The target is a bacterial type II toxin-antitoxin system RelE/ParE family toxin.

Target sequence: MKLEISDIAKENLKKFNKKDYTKIKEKLIYLCDNYEIIKDSKNITSLVNFSNFYRYRISSDIRAVFQIKDDKITILILKIGHRKDIYK

Starting nanobody binder, numbered sequentially along its chain: QLQLVESGGGLVQPGGSLRLSCEASGFTFDFSHMGWYRQAPGKQRELVAYISFSGSTNYADSVKGRFTISRDNAKNTVYLQMNSLRPEDTAIYYCAKLKVVGGILRPDYWGKGTPVTVSS

Structure prediction before any mutation:
């Protein structure tokens, strides 16, 4: 799989402190490298109203929304935020 | 499309130095682990050095203290500085994008390679 970061997610990343930013990068790399192993795990949830959109748990309070692109090999990170804000 | 393009190889005398470069494109470079491998004639390809997304490094015992891996995320480039070169360092050197699956480091994509010959 390859990893792409949307312009919205890049802007989201700027709002995190250095510690959280490093953790987010680590977890997104892990998602990309291990997707086939973890796709059915508790940390990945399909979004009910969107068949190709997923939520990934990075930490207790940090989430990413991602999509698998039509090429089936690209994970596109759409947005990154705190749990309370991820659906806004 | 993903590409890794190595450069900087050549012929050098024992004790000399070379700096290899690998320019990357087609993926989010600063969210990647990168490495250098080498393959001598008749031998298997072996890991020489790797650098994590955060800049942590690791080296094969045979090159520790002589080789230095580094990255420049602004240029999408990984480097291998090779000092105190020996004839046994003669090989084709390959840049690789790496992945860590289940805690195991594996090559994901390869460059074409750049030949290095250390000879009198």
């Amino acid at each position: 799989m390859k990893l792409e970061i949307s312009d919205i997610a890049k802007e989201n990343l700027k709002k995190f402190n250095k510690k959280d930013y490093t953790k987010i990068k680590e977890k997104l790399i892990y998602l990309c490298d291990n997707y086939e192993i973890i796709k059915d795990s508790k940390n990945i949830t399909s979004l009910v109203n969107f068949s190709n959109f997923y939520r990934y748990r990075i930490s207790s309070d940090i989430r990413a929304v991602f999509q698998i692109k039509d090429d089936k090999i690209t994970i596109l990170i759409l947005k990154i935020g705190h749990r309370k804000d991820i659906y806004k | 499309q993903l590409q890794l393009v190595e450069s900087g190889g050549g012929l050098v005398q024992p004790g000399g130095s070379l700096r290899l470069s690998c320019e990357a494109s087609g993926f989010t470079f600063d969210f990647s682990h990168m490495g250098w491998y080498r393959q001598a004639p008749g031998k298997q390809r072996e890991l020489v050095a790797y650098i994590s997304f955060s800049g942590s490094t690791n080296y094969a015992d045979s090159v520790k203290g002589r080789f230095t891996i580094s990255r420049d995320n602004a240029k999408n480039t990984v480097y291998l500085q090779m000092n105190s070169l020996r004839p046994e360092d003669t090989a084709i050197y390959y840049c690789a994008k790496l992945k860590v699956v289940g805690g195991i480091l594996r090559p994901d994509y390869w460059g074409k390679g750049t030949p290095v010959t250390v000879s009198s």

All structures, and all effects of swaps on binding, are computed rather than measured.

## Round 1: positions 30 and 32

The pair p.Asp30Pro/p.Ser32Gly is predicted to leave the binder holding the target far less tightly. In CDR1, Asp30 engages target Lys25 through a salt bridge and a backbone hydrogen bond, while Ser32 only grazes target Ile29. The variant cannot be placed reliably. Proline removes the charge and both swaps could reshape the loop, but their effects cannot be separated. The starting design stays.

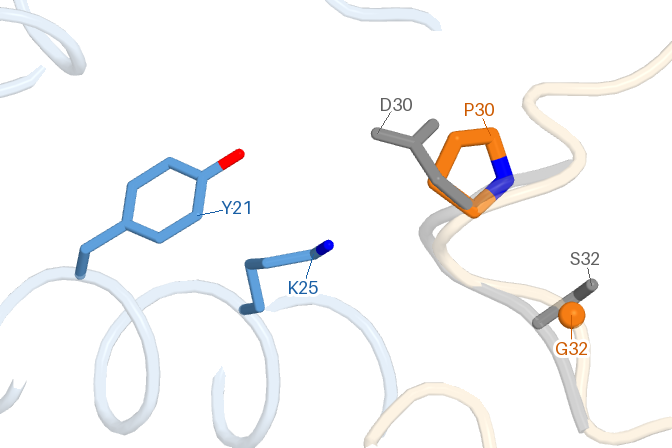
The p.Asp30Pro/p.Ser32Gly variant is laid onto the earlier pose, with old side chains gray, new ones orange, and target Tyr21 and Lys25 blue. Each close-up shows one of several predicted models, with close polar atoms joined by dashes; the description keeps to bonds found in a majority of the models.

## Round 2: positions 54 and 99

Carrying p.Ser54Asn/p.Lys99Tyr, the binder is expected to bind more readily. Neither residue at position 54 makes a lasting contact. In CDR3, Lys99 rests against target Asp33, whereas Tyr99 lies against target Met1 and Lys2, where a neutral ring plausibly suits the long aliphatic side chains.

The pose shifts too. Binder Thr28 trades its hydrogen bond to the target's Leu3 backbone for contact with Ile5, binder Asp30 gains a hydrogen bond to target Tyr21, and binder Phe31 exchanges target Leu28 for Leu13. Both swaps are kept.

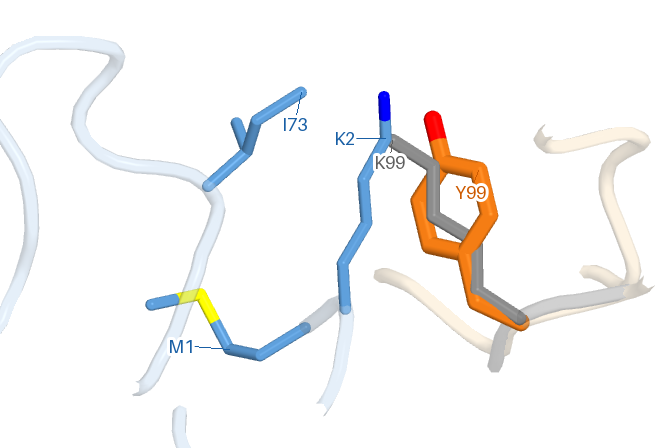
The swap p.Lys99Tyr appears beside target Met1, Lys2 and Ile73, with the old binder laid onto the new pose.

## Round 3: positions 99 and 108

Following p.Tyr99Phe/p.Asp108Thr, the complex shows greatly impaired predicted binding relative to the best design so far. Phenylalanine keeps the ring that meets target Met1 and Lys2 but lacks the hydroxyl. Threonine removes the charge with which binder Asp108 forms a salt bridge to target Lys2. Either loss could matter, and no dependable pose emerges, so the pair is dropped.

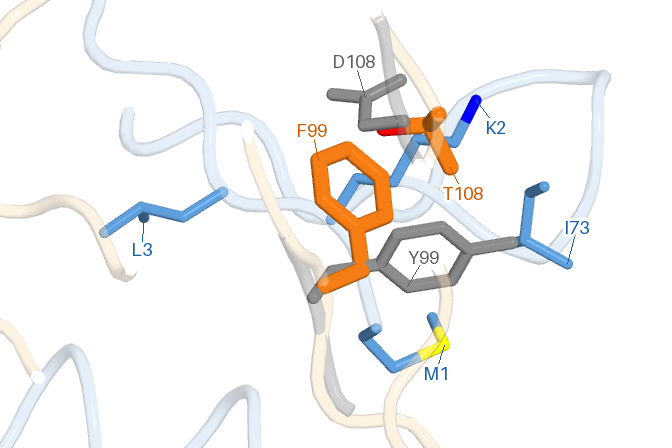
The p.Tyr99Phe/p.Asp108Thr variant is overlaid on the earlier pose near target Met1, Lys2, Leu3 and Ile73.

## Round 4: positions 53 and 108

With p.Phe53Ile/p.Asp108Ile in place, predicted binding falls sharply. Phe53, in CDR2, lies along a target helix at Lys25, Glu26 and Ile29. Isoleucine offers a different hydrophobic shape there, and at position 108 it cannot pair with the charge of target Lys2. The variant's placement is too uncertain to reveal new contacts, and neither swap is kept.

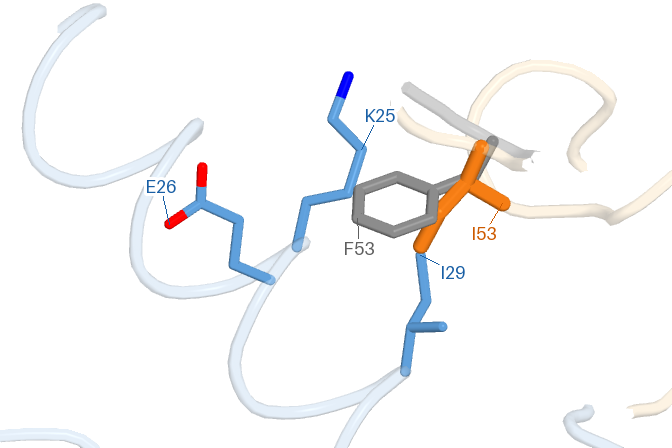
The swap p.Phe53Ile is overlaid on the earlier pose beside target Lys25, Glu26 and Ile29.

## Round 5: position 108

For p.Asp108Ser, the computed verdict is strongly destabilizing for binding. Serine loses the salt bridge to target Lys2 and finds no stable partner. The binder shifts: its Asp30 and Phe31 let go of target Tyr21, and Phe31 also leaves target Leu13. New contacts, including backbone hydrogen bonds to target Lys25 and Asp33, do not compensate. This lone swap suggests that position 108 needs a negative charge, beyond mere polarity. Asp108 stays.

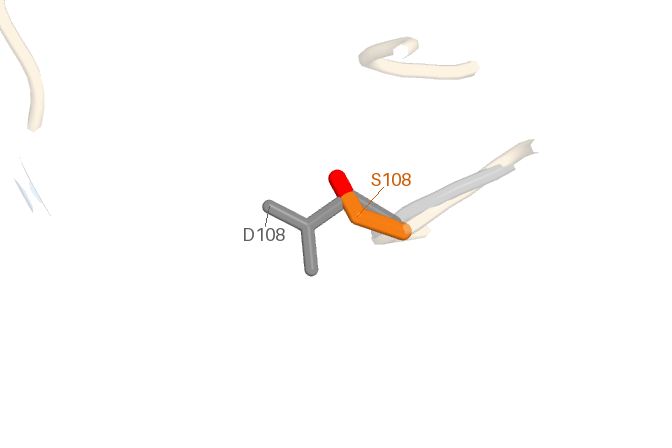
The swap p.Asp108Ser is shown with the old binder laid onto the new pose and no target residue near enough to draw.

## Round 6: positions 30 and 101

In the model, p.Asp30Ser/p.Val101Ile leaves the binder holding on about as tightly. Ser30 only brushes target Tyr21 and Lys25, giving up the hydrogen bond and salt bridge, and binder Phe31 loses target Leu13. In CDR3, Val101 hardly reaches target Met1, while the larger Ile101 settles against target Ile73. Gain and loss may cancel, or both may be small. The pair is not adopted.

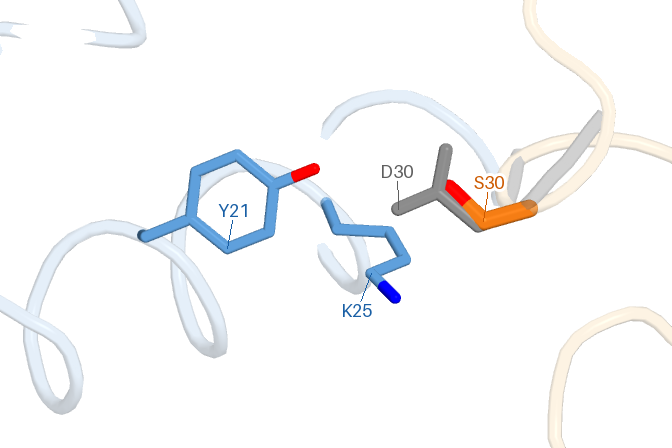
The swap p.Asp30Ser is shown with target Tyr21 and Lys25.

## Round 7: positions 101 and 108

Given p.Val101Ile/p.Asp108Leu, the binder is expected to bind much less readily. This time Ile101 merely skims target Met1, as valine does. Leu108 resembles aspartate in shape but is uncharged, and scarcely meets target Lys2. Binder Phe31 gains target Leu28, but binder Asp30 loses its salt bridge, and binder His33 and Tyr99 lose packing against target Asp33 and Met1, respectively. Round 5 makes the missing Asp108 the likelier cause. Both swaps are discarded.

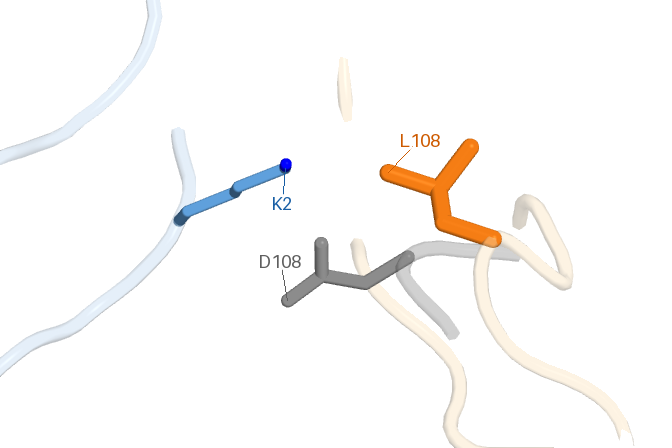
The swap p.Asp108Leu is shown beside target Lys2.

## Round 8: positions 31 and 100

After p.Phe31Tyr/p.Val100Tyr, the modelled complex shows impaired binding. Binder Phe31 occupies a largely hydrophobic patch formed by target Leu3, Ile5, Leu13, Tyr21, Lys25 and Ile29. Tyr31 adds a hydrogen bond to target Tyr21 but loses Leu13, while binder Asp30 loses its own bond to Tyr21 and binder Thr28 leaves target Ile5.

Binder Tyr100 preserves valine's backbone hydrogen bond with target Met1 and its contact with target Asp33. The hydroxyl at position 31 is therefore the more obvious suspect, though it is not tested alone. Neither swap is kept.

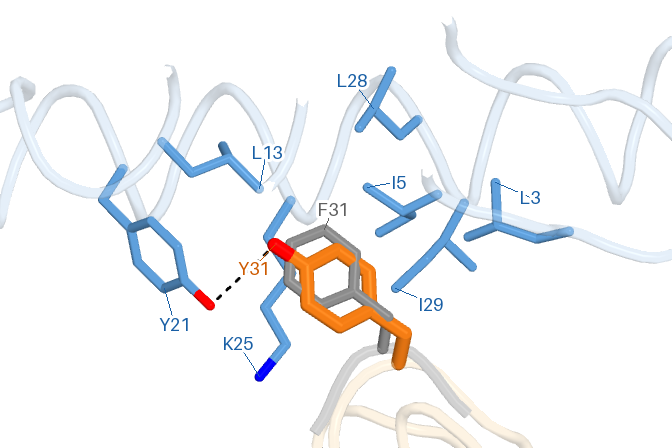
The swap p.Phe31Tyr is shown among target Leu3, Ile5, Leu13, Tyr21, Lys25, Leu28 and Ile29.

## Round 9: position 101

With p.Val101Tyr in place, predicted binding rises. Where valine only just reaches target Met1, tyrosine lies against both Met1 and Ile73. Its broad ring probably covers these hydrophobic side chains more fully, and the other contacts are undisturbed. Tyr101 joins Asn54 and Tyr99 in the best design so far.

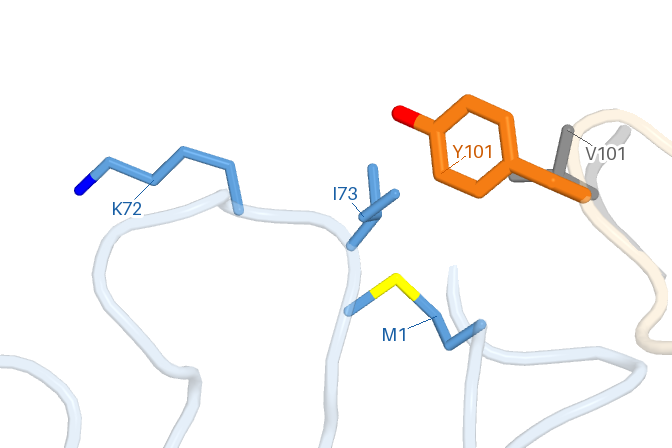
The swap p.Val101Tyr is shown with target Met1, Lys72 and Ile73.

## Round 10: positions 33 and 101

The change p.His33Asn/p.Tyr101Leu is computed to be strongly destabilizing for binding. Binder His33, in CDR1, rests against target Asp33 and hydrogen bonds to it. The shorter asparagine may not reproduce that arrangement, while leucine removes the ring covering target Met1 and Ile73. Without a trustworthy pose the cause remains open, and the pair is dropped.

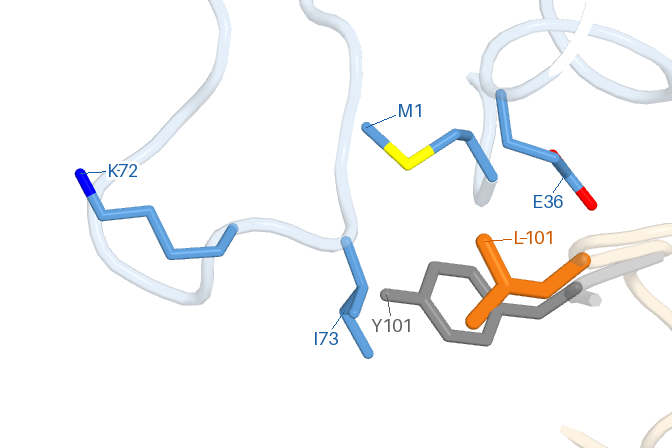
The swap p.Tyr101Leu is overlaid on the earlier pose near target Met1, Glu36, Lys72 and Ile73.

## Round 11: positions 53 and 100

The pair p.Phe53Gly/p.Val100Lys is predicted to leave the binder gripping more tightly. Gly53 gives up the ring's contacts with target Lys25, Glu26 and Ile29, but its backbone hydrogen bonds to Lys25. Binder Phe31 meanwhile exchanges target Ile29 for Leu28, so removing bulk may let the loops settle differently against the helix.

Lys100 retains valine's backbone bond with target Met1 and its contact with target Asp33. A positive charge may suit that acidic neighbor, although no salt bridge appears. Both swaps are carried forward, and neither can take sole credit.

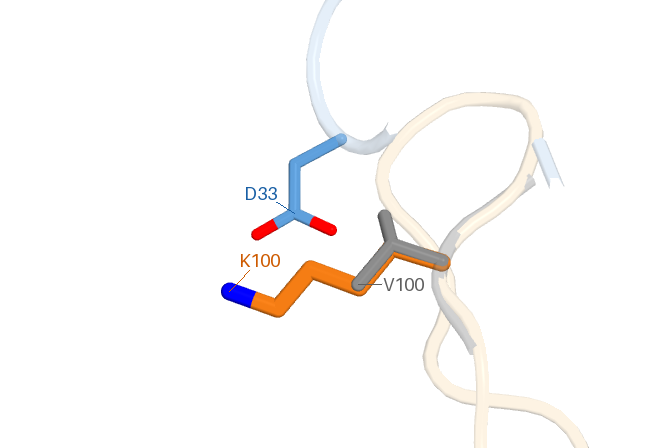
The swap p.Val100Lys is shown beside target Asp33.

## Round 12: positions 100 and 101

Carrying p.Lys100Arg/p.Tyr101Trp, the binder is expected to bind much as before. Arg100 keeps the positive charge, the backbone bond with target Met1 and the contact with target Asp33. Trp101 covers target Met1 and Ile73 as tyrosine does. The larger side chains find no new partners, which fits the level outcome. Lys100 and Tyr101 stay.

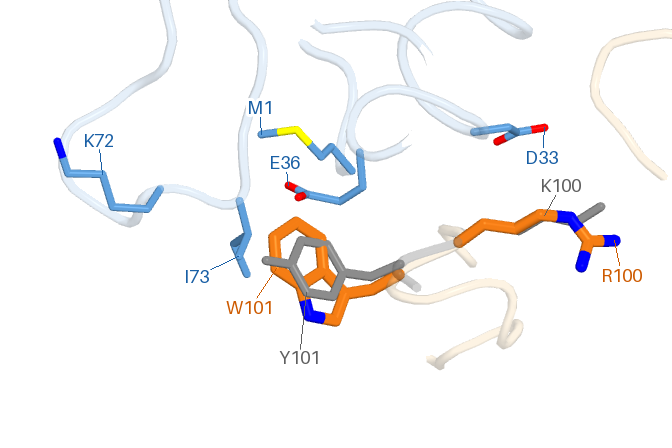
The swaps p.Lys100Arg/p.Tyr101Trp are shown with target Met1, Asp33, Glu36, Lys72 and Ile73.

## Round 13: positions 99 and 108

Following p.Tyr99Ile/p.Asp108Asn, the complex shows severely impaired predicted binding. Ile99 leaves target Met1 and Lys2 for Asp33, and neutral Asn108 has no lasting contact in place of the salt bridge. The pose shifts, bringing binder Phe31 and His33 against target Ile29 while binder Asp30 loses its bonds to target Tyr21 and Lys25. Releasing the target's N-terminus at both positions plausibly unsettles the wider interface. The pair is discarded.

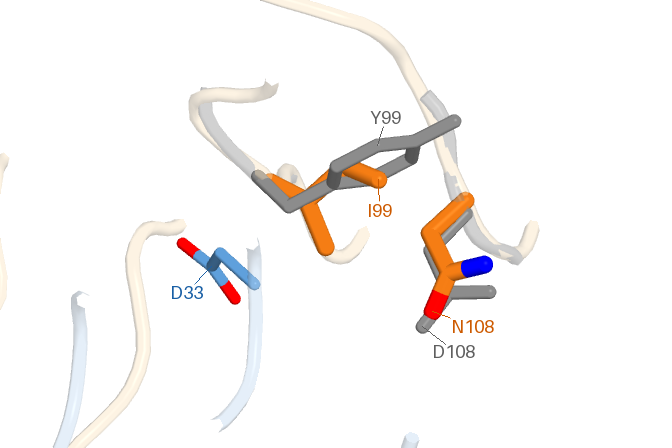
The swaps p.Tyr99Ile/p.Asp108Asn appear with target Asp33, the old binder laid onto the new pose.

## Round 14: position 33

With p.His33Arg in place, modelled binding falls. Arginine forms a salt bridge with target Asp33, replacing histidine's hydrogen bond and close packing. Opposite charges look attractive, but a long, flexible side chain is costly to immobilize and strip of water. The compact ring seems to fit better, and binder His33 is retained.

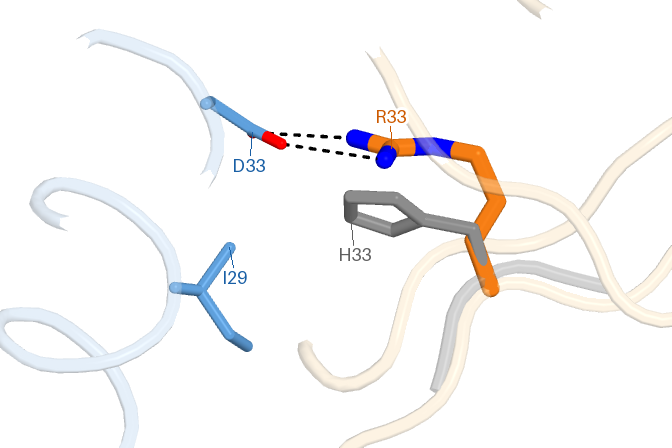
The swap p.His33Arg is shown with target Ile29 and Asp33.

## Round 15: position 101

For p.Tyr101Ser, the computed verdict is roughly neutral for binding. Serine loses target Ile73 and only brushes Met1. Given the gain in round 9, the contacts do not explain this tolerance; perhaps the ring matters less once binder Gly53 and Lys100 are present. The best design so far keeps Tyr101.

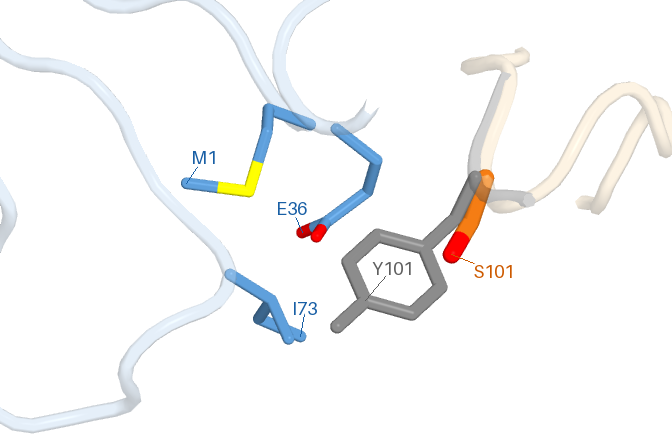
The swap p.Tyr101Ser is shown with target Met1, Glu36 and Ile73.

## Round 16: position 99

In the model, p.Tyr99Asp leaves the binder holding on far less tightly. Asp99 still touches target Lys2, but forms no salt bridge and loses target Met1. Binder Tyr101 also comes away from target Ile73. This site appears to reward a ring's broad surface more than a charge complementary to the lysine, so Tyr99 stays.

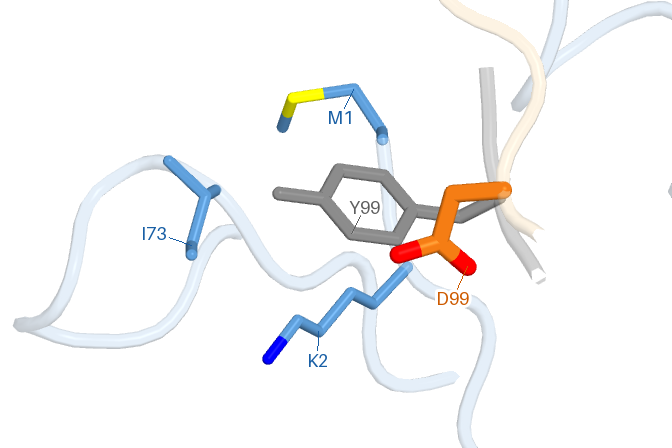
The swap p.Tyr99Asp is shown with target Met1, Lys2 and Ile73.

## Round 17: position 31

Given p.Phe31Leu, the binder is expected to bind less readily. On the target, leucine keeps Leu3, Ile5 and Lys25 and gains Ile29, but loses Leu13, Tyr21 and Leu28. Binder Asp30 also trades its salt bridge with target Lys25 for a backbone hydrogen bond. Hydrophobicity alone seems insufficient to fill this patch, and Phe31 is kept.

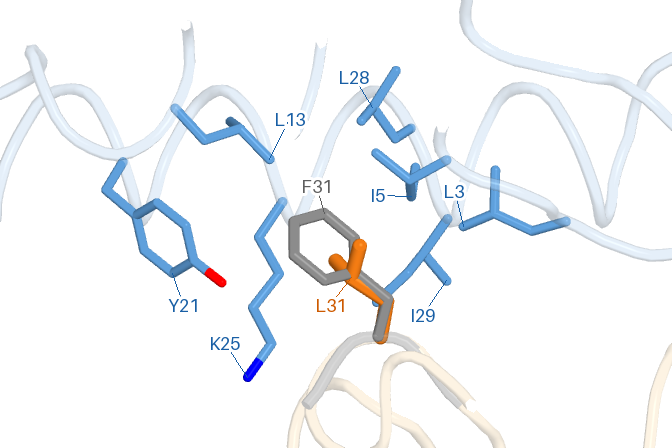
The swap p.Phe31Leu is shown among target Leu3, Ile5, Leu13, Tyr21, Lys25, Leu28 and Ile29.

## Round 18: positions 53 and 101

After p.Gly53Tyr/p.Tyr101Pro, the modelled complex shows impaired binding. Tyr53 restores ring contacts with target Lys25, Glu26 and Ile29 in place of glycine's hydrogen bond, and binder Phe31 loses target Leu28. Pro101 only skims target Met1 and Asp33. Binder Gly102 gains a backbone bond with target Asp33, but binder His33 loses its packing there and binder Lys100 loses its backbone bond with target Met1. Added bulk in CDR2 and proline's constraint on CDR3 could both contribute. Neither swap is adopted.

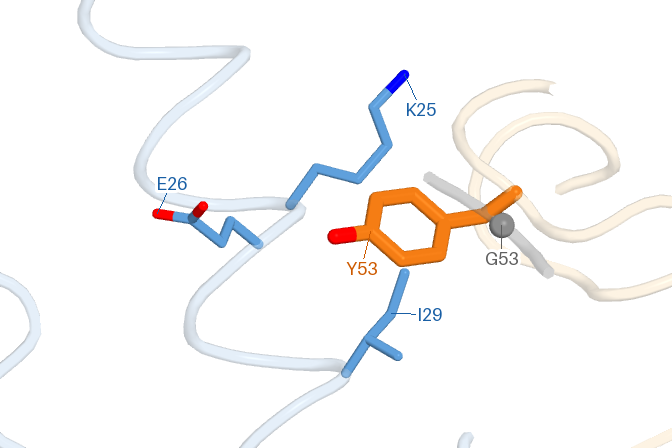
The swap p.Gly53Tyr is shown with target Lys25, Glu26 and Ile29.

## The resulting design

The overall best carries p.Phe53Gly/p.Ser54Asn/p.Lys99Tyr/p.Val100Lys/p.Val101Tyr. It is predicted to bind far better than the starting design, and its interface is modelled with confidence.

Final sequence: QLQLVESGGGLVQPGGSLRLSCEASGFTFDFSHMGWYRQAPGKQRELVAYISGNGSTNYADSVKGRFTISRDNAKNTVYLQMNSLRPEDTAIYYCAKLYKYGGILRPDYWGKGTPVTVSS

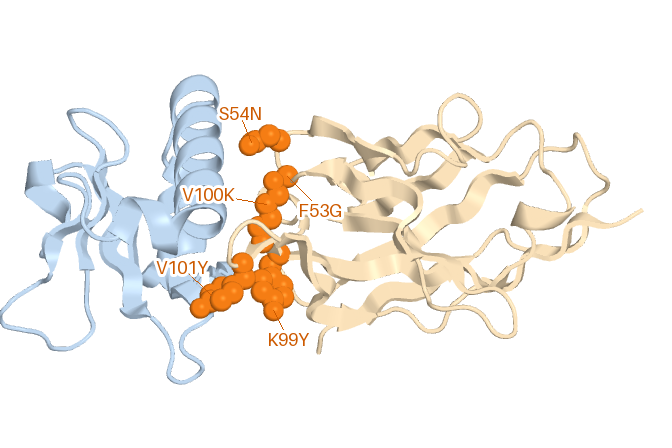
The whole final complex shows the target in pale blue, the binder in pale orange, and side chains that differ from the start as orange spheres.

## What this target wants

The predictions favor a binder that holds both the target's N-terminus and the hydrophobic patch beside it. In CDR3, they favor acidic Asp108 against target Lys2, aromatic Tyr99 across target Met1 and Lys2, and a backbone hydrogen bond from position 100 to target Met1, which several side chains support. In CDR1, they favor Phe31's nonpolar ring in the patch and compact His33 against target Asp33. Binder Asp30 adds polar bonds to target Tyr21 and Lys25, though serine is tolerated there alongside binder Ile101.

Binder Gly53 and Lys100 are favored as a pair. Position 101 is more permissive: tyrosine helps on arrival, yet serine later does about as well.

Above all, the predictions argue against replacing binder Asp108, since every variant lacking it fares far worse. They also disfavor aspartate at 99, leucine at 31 and arginine at 33. On the weaker evidence of paired swaps, they discourage tyrosine at 31, renewed bulk at 53 and proline in the contacting loops.